The target is a type II toxin-antitoxin system PemK/MazF family toxin from Sphingomonas.

Target sequence: MALTRGDVVLVAEGKPRPVVIIQSDSLPTPDAVLICPLTSFLIDAPIYRPTIGPSATNGLIVTSQLMLDRVTPARRTRIDRAIGRLSDPDMERLALALIVLLDLVG

Starting nanobody, numbered sequentially along its chain: QVQLQESGGGLVQPGGSLRLSCAASGSIFGIALEGWYRQDPGKGRELVALITSEGEIDYAGSVKGRFTISRDNAKNTVYLEMSSLKPEDTAVYYCNAIQRLAPLRYAKFWGQGTQVTVSS

Folding the sequences together gives this model.
């Protein structure tokens, strides 16, 4: 299964749950890939936990938040299947959140 | 380049109010995120409030309910309305902008800061 940054995939860790691939396509690490978990338990922190509405394109069925404060590796063997992709605007919100969270860019 | 100019700082009594302004000028196309940070001498900058170009807003827990960030797109100006000010809000307040120049290519800009002093 080809994994691309921005893919919404299911991770099989007990219950399947959606996550977003955030690792650069140009840096294919062999065992694991960096992911951002999605949660339906929404909090008032829209910048480090951007809210993503469900769509046919992203494959989500409920309003969810990107948990960019919970970035973690997932084993490639635990990724079940892709269910969609984040839109370009949502990928920009993800990028801005990482810049703030990690104090990137000068 | 983007230039950011803060104004509106000053000395206020506890419980008072101030409005900070941050005017952006220069090549401002593509600003995607703006915000306010504050800094005590000898410490790192602390996030106060953020606003995206789409109008999403986030606050530090210590100021939520007391501070309001807003933007006037016609004036290219971001505001921080501060109320119920406390001595611990005393700091230099810095305006910040993140500009998207191209996909995955960003620049970050800071203003020079404006002093807010809340005397006990």
């Amino acid at each position: 299964m080809a994994l691309t940054r921005g893919d919404v995939v299911l991770v099989a860790e007990g219950k399947p749950r959606p996550v977003v691939i955030i690792q650069s396509d140009s840096l294919p690490t062999p065992d694991a890939v960096l992911i951002c978990p999605l949660t339906s338990f929404l909090i008032d922190a829209p910048i480090y936990r951007p809210t993503i509405g469900p769509s046919a394109t992203n494959g989500l069925i409920v309003t969810s938040q990107l948990m960019l404060d919970r970035v973690t590796p997932a084993r490639r063997t635990r990724i079940d299947r892709a269910i969609g992709r984040l839109s370009d605007p949502d990928m920009e919100r993800l990028a801005l959140a990482l810049i703030v969270l990690l104090d990137l860019v000068g | 380049q983007v230039q950011l100019q803060e104004s509106g700082g000053g000395l206020v009594q506890p419980g008072g109010s101030l409005r900070l302004s941050c005017a952006a000028s220069g090549s401002i196309f593509g600003i995607a995120l703006e915000g306010w940070y504050r800094q005590d001498p000898g410490k790192g900058r602390e996030l106060v409030a953020l606003i995206t170009s789409e109008g999403e807003i986030d606050y530090a827990g210590s100021v939520k309910g007391r501070f309001t960030i807003s933007r006037d797109n016609a004036k290219n100006t971001v505001y921080l309305e501060m109320s119920s000010l406390k001595p611990e809000d005393t700091a230099v307040y810095y305006c910040n902008a993140i500009q998207r120049l191209a996909p995955l290519r960003y620049a970050k800009f800071w203003g020079q800061g404006t002093q807010v002093t809340v005397s006990s």

All structures and binding effects here are computed and would need confirming by experiment.

## Step 1: all three CDRs

Is the A32N, L50M, K108N variant predicted to strengthen or weaken binding? It is predicted to weaken it greatly. Originally, binder A32 rests on target L96, binder L50 meets target I47 and V100, and binder K108 forms a salt bridge with target D103. The variant cannot be placed reliably, so the cause is unclear. The starting design remains the incumbent, the best so far and the base for new swaps.

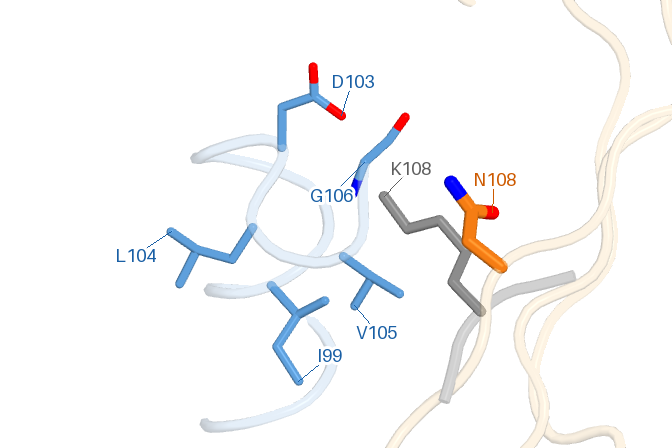
K108N near target D103 and V105, with the old side chain gray, the new one orange and target residues blue. The close-ups each come from a single predicted structure, whose polar contacts are dashed; some don't hold up in repeat predictions, and the text doesn't count them.

## Step 2: CDR2 and CDR3

In what direction, if any, would L50R, D58S and R100Y move predicted binding? Sharply downward. Binder D58 hydrogen-bonds to the backbone of target I47, and binder R100 pairs with target E92. No trustworthy pose emerges, but disrupting these links while putting charge beside hydrophobic target I47 could be costly.

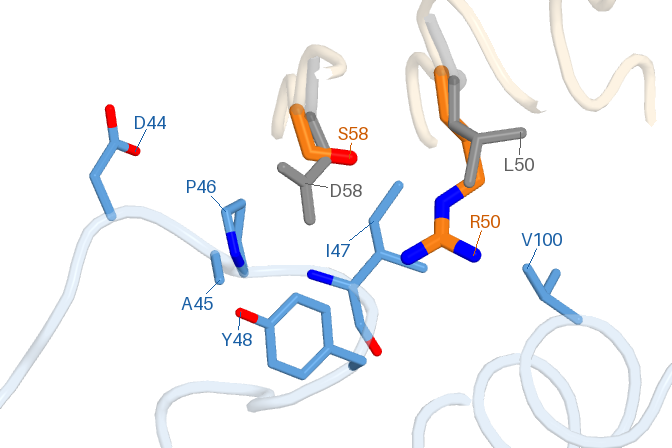
D58S and L50R, laid onto the incumbent's pose, near target I47 and V100.

## Step 3: CDR2 and CDR3

Do L50V, L104M and Y106R hurt modelled binding? Yes, they do. Binder L104 only grazes target R5, but binder Y106 covers target A95, L96 and I99. Arginine may suit that nonpolar helix face poorly, though the variant's placement is uncertain.

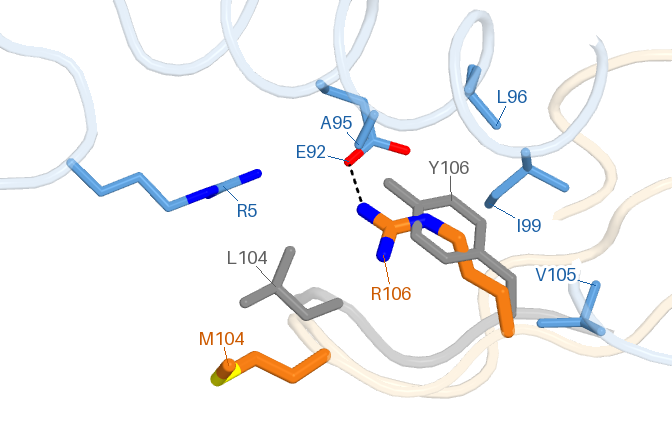
Y106R and L104M near target R5, A95, L96 and I99.

## Step 4: CDR2 and CDR3

How do T52L and A107P change predicted affinity? They lower it. Leucine keeps threonine's contact with target I47 and adds target R93, while proline trades a faint touch on target V105 for one on G106. The cost may be indirect: binder D58 and K108 stop packing against target A45 and V105, respectively.

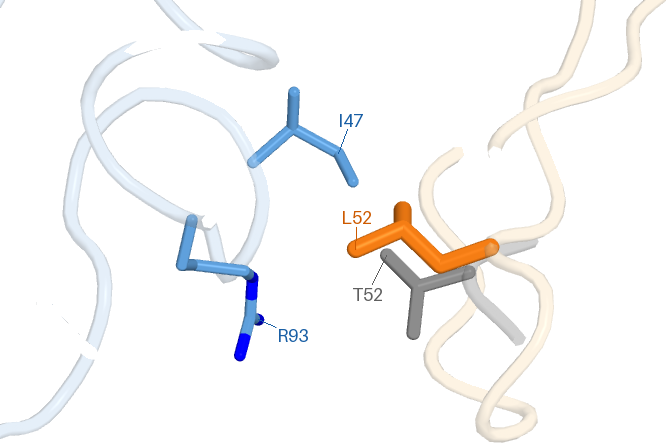
T52L near target I47 and R93.

## Step 5: CDR2

Are L50Y, E56L and D58H predicted to strengthen or weaken binding? To weaken it. Tyrosine keeps target I47 but loses V100, leucine replaces a salt bridge to target R93 with simple packing, and histidine forfeits the backbone bond to target I47. These losses plausibly outweigh binder L33's new contact with target L96.

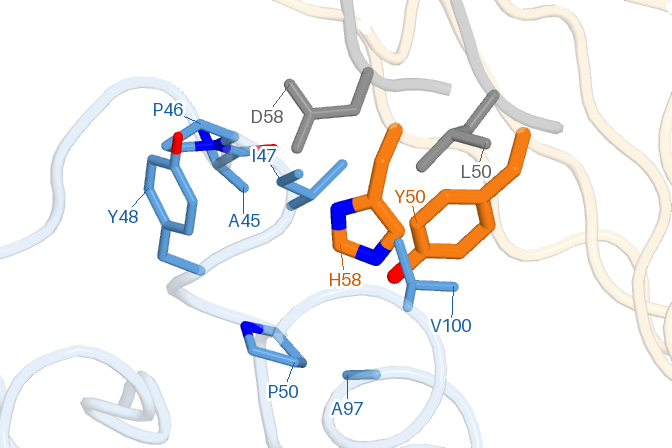
D58H and L50Y near target P46, I47 and V100.

## Step 6: all three CDRs

Which way, if any, would A32W, E56Q and K108S move computed binding? Far downward. The swaps remove the charges that pair with target R93 and D103, and tryptophan may crowd target L96. Without a dependable pose, these remain possible explanations.

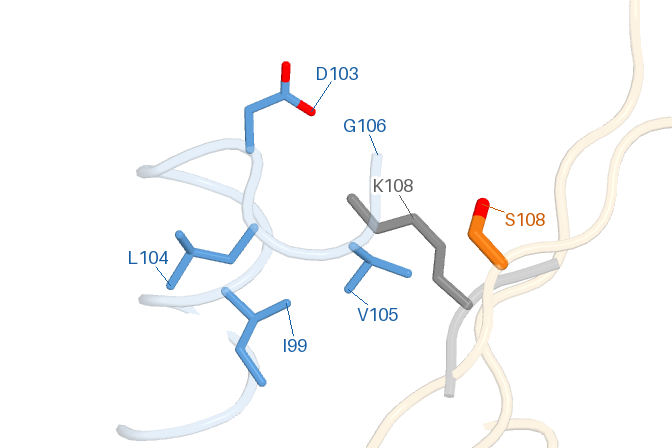
K108S near target D103, L104 and V105.

## Step 7: CDR3

Do Y106L and A107G hurt predicted binding? Yes. Leucine retains target I99 but loses A95 and L96, suggesting that it covers this helix less well than tyrosine's ring. Glycine, like alanine, only brushes target V105, and binder R100 stops packing against target E92.

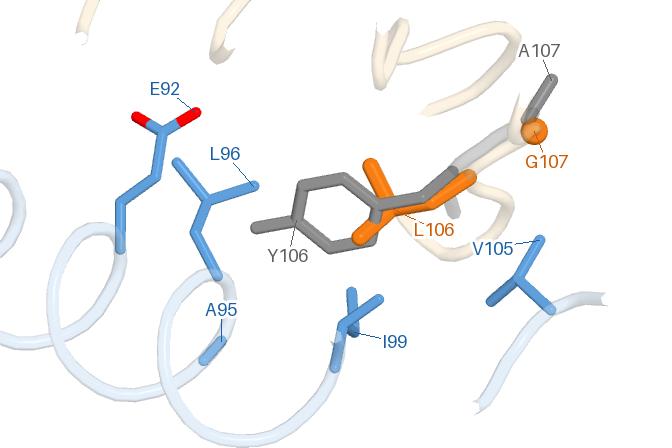
Y106L and A107G near target A95, L96, I99 and V105.

## Step 8: CDR2 and CDR3

How do T52N and L104F change expected affinity? They raise it. Where leucine hardly reached target R5, phenylalanine lies against target M91, E92 and A95, with a backbone hydrogen bond to E92. Asparagine stays on target I47, binder L33 joins it, and binder D58 gains a bond to target Y48's backbone. Fuller helix coverage may help, though neither swap is tested alone. Both enter the incumbent.

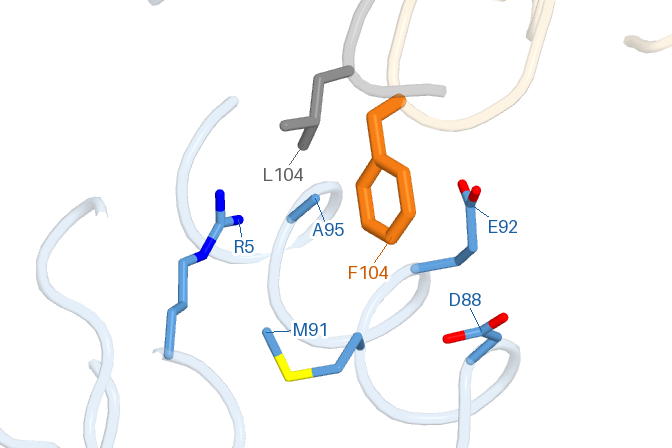
L104F near target M91, E92 and A95.

## Step 9: CDR2

Are L50A, I57V and D58A predicted to strengthen or weaken binding? To weaken it severely. Binder position 57 is peripheral either way, but the alanines give up position 50's packing against target I47 and V100 and position 58's backbone bonds to target I47 and Y48. Methyl groups seem too small to hold this loop.

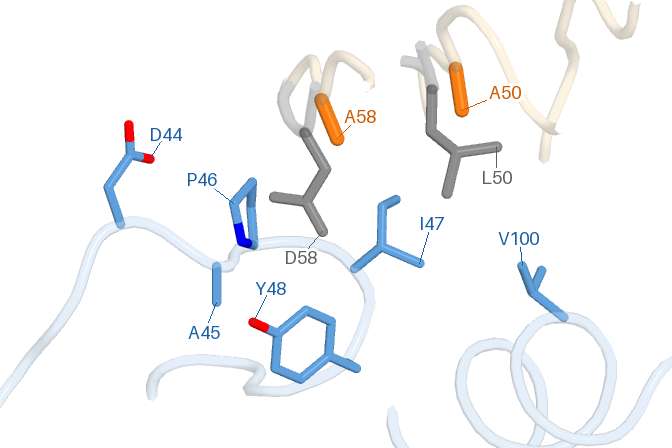
D58A and L50A near target I47, Y48 and V100.

## Step 10: CDR2 and CDR3

In what direction, if any, would N52L, E56D and Y106D move modelled binding? Steeply downward. Binder N52 contacts target I47, binder E56 pairs with target R93, and binder Y106 now hydrogen-bonds to target E92. The new arrangement is unresolved, but aspartate at 106 could repel that glutamate and leave the helix uncovered.

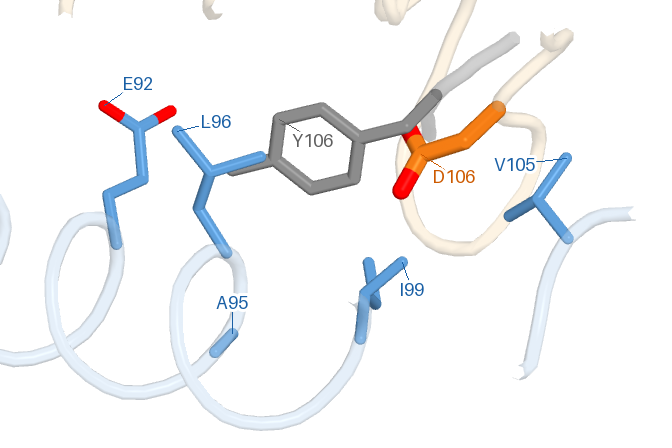
Y106D near target E92, A95, L96 and I99.

## Step 11: CDR2

Do I51L, I57P and D58S hurt computed binding? Yes, badly. Binder positions 51 and 57 lose their marginal contacts, and serine fails to keep aspartate's bonds to the backbone of target I47 and Y48. Serine may be too short, and proline may also distort CDR2.

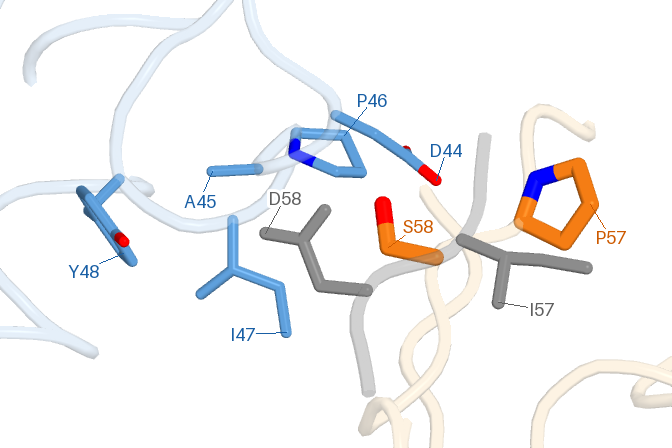
D58S and I57P near target P46, I47 and Y48.

## Step 12: CDR1 and CDR2

How do A32I, L33Y and I57A change predicted affinity? They lower it greatly. Binder A32 and L33 sit against target L96 and I47, respectively, while binder I57 is peripheral. Larger CDR1 side chains might not fit, but there is no reliable pose to confirm this.

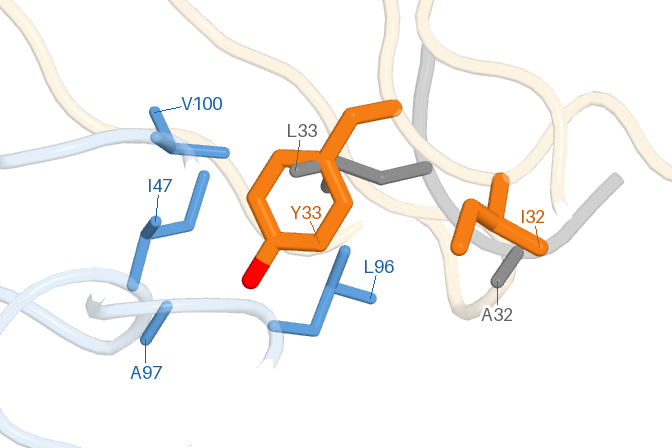
L33Y and A32I near target I47 and L96.

## Step 13: CDR2 and CDR3

Are E54W, F104E and Y106H predicted to strengthen or weaken binding? To strengthen it. Binder E54 only skimmed target R93, whereas tryptophan spreads over target P89, E92 and R93. Glutamate at 104 exchanges helix packing for a salt bridge with target R5. Histidine keeps the bond to target E92 and contact with I99, but loses A95 and L96. The broad tryptophan ring may offset the lost packing, though the credit cannot be divided. All three swaps carry forward.

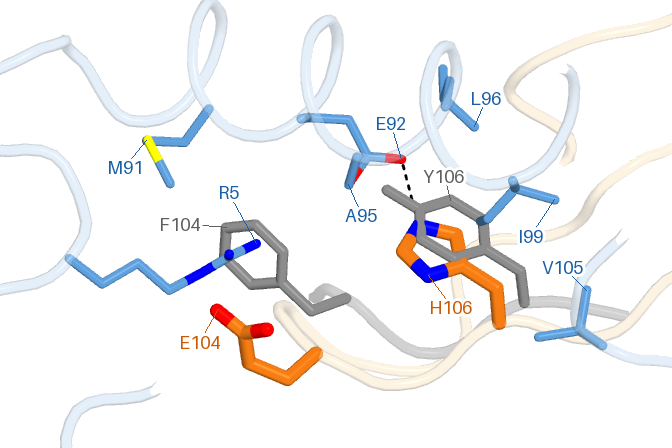
Y106H and F104E near target R5, E92 and I99.

## Step 14: CDR2 and CDR3

Which way, if any, would D58E and I98G move expected binding? A long way down. Glycine removes the side chain touching target L96 and I99, and glutamate may be too long to reproduce aspartate's backbone bonds. The variant has no convincing placement, so either could be responsible.

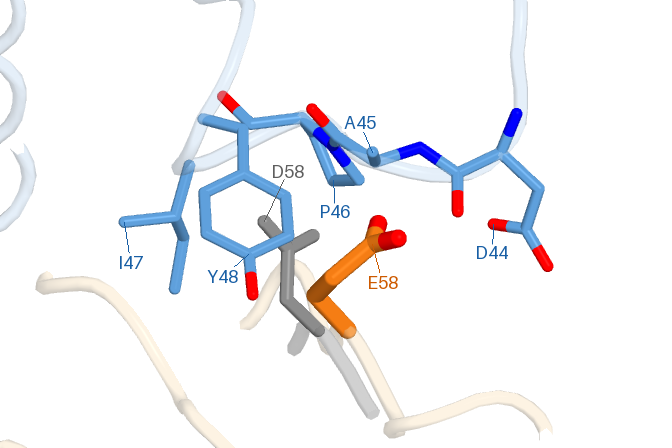
D58E, laid onto the incumbent's pose, near target I47 and Y48.

## Step 15: CDR1 and CDR2

Do L33W and I51F hurt predicted binding? Yes, greatly. Binder L33 nestles against target I47 and L96, while binder I51 scarcely reaches the target. As in step 12, a ring at 33 may be too bulky, although the new contacts cannot be established.

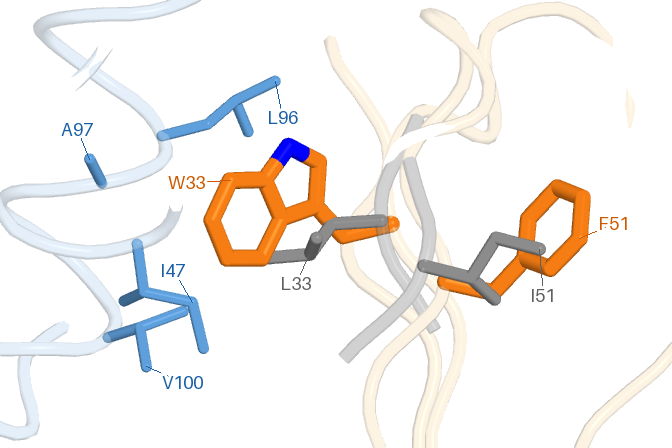
L33W and I51F near target I47, L96 and V100.

## Step 16: CDR1 and CDR3

How do A32S, E104F and K108F change computed affinity? They raise it. Position 32 leaves target L96 to hydrogen-bond with target E92. Both phenylalanines trade salt bridges for packing: binder F104 against target R5, M91, L94 and A95, and binder F108 against target I99, L104, V105 and G106.

In the binder's framework, R45 takes over the bridge to target D103, and W110 bonds to target V105's backbone. Rings plausibly suit these largely nonpolar patches, though no swap is isolated. All three join the incumbent.

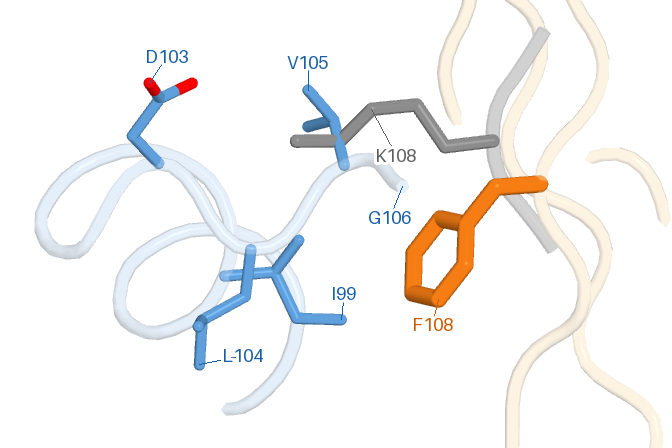
K108F near target I99, L104, V105 and G106.

## Step 17: CDR3

Are R100P and F104V predicted to strengthen or weaken binding? To weaken it. Proline still touches target E92 but lacks arginine's salt bridges to target D88 and E92. Valine loses phenylalanine's helix contacts and merely grazes target R5. Either loss could explain the decline, and the incumbent stays.

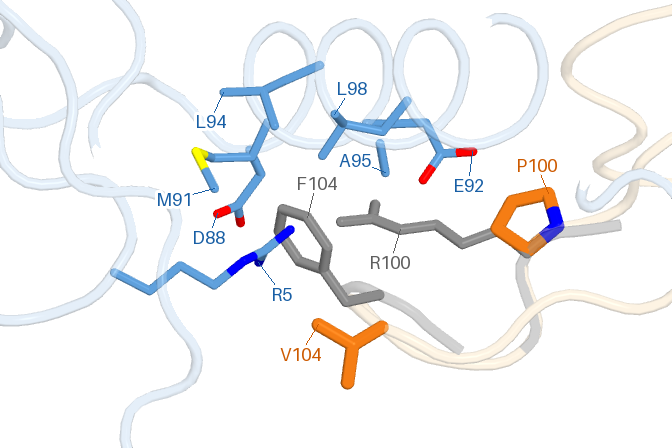
F104V and R100P near target R5, D88, M91 and E92.

## What this target wants

The best design comes from step 16 and is predicted to bind far better than the start. It carries A32S, T52N, E54W, L104F, Y106H and K108F.

Final sequence: QVQLQESGGGLVQPGGSLRLSCAASGSIFGISLEGWYRQDPGKGRELVALINSWGEIDYAGSVKGRFTISRDNAKNTVYLEMSSLKPEDTAVYYCNAIQRLAPFRHAFFWGQGTQVTVSS

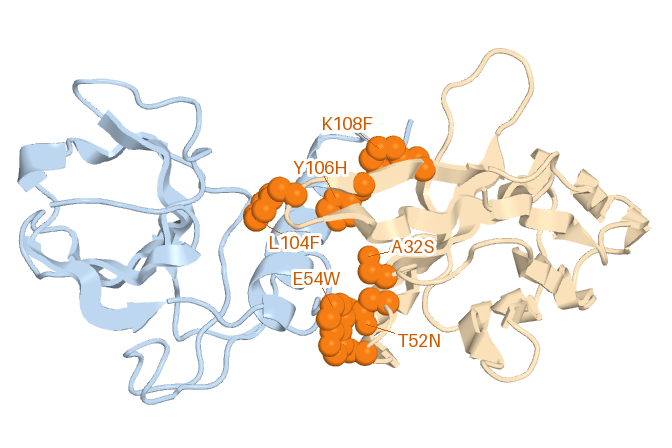
The final complex, with the target pale blue, the binder pale orange and side chains changed from the start as orange spheres.

At the target loop around I47 and Y48, the predictions favor binder leucines at 33 and 50 for packing and aspartate at 58 for backbone hydrogen bonds. Along the target's helix and tail, they favor rings at binder positions 54, 104, 106 and 108, hydrophobic I98 and a small residue at 32. Binder E56, R100 and R45 supply complementary charges to target R93, D88/E92 and D103, respectively.

The predictions disfavor variants that replace binder L50 or D58, put bulk at 32 or 33, or remove the ring at 106 or the charge at 100. Because the swaps always come in groups, each single-position preference is an inference.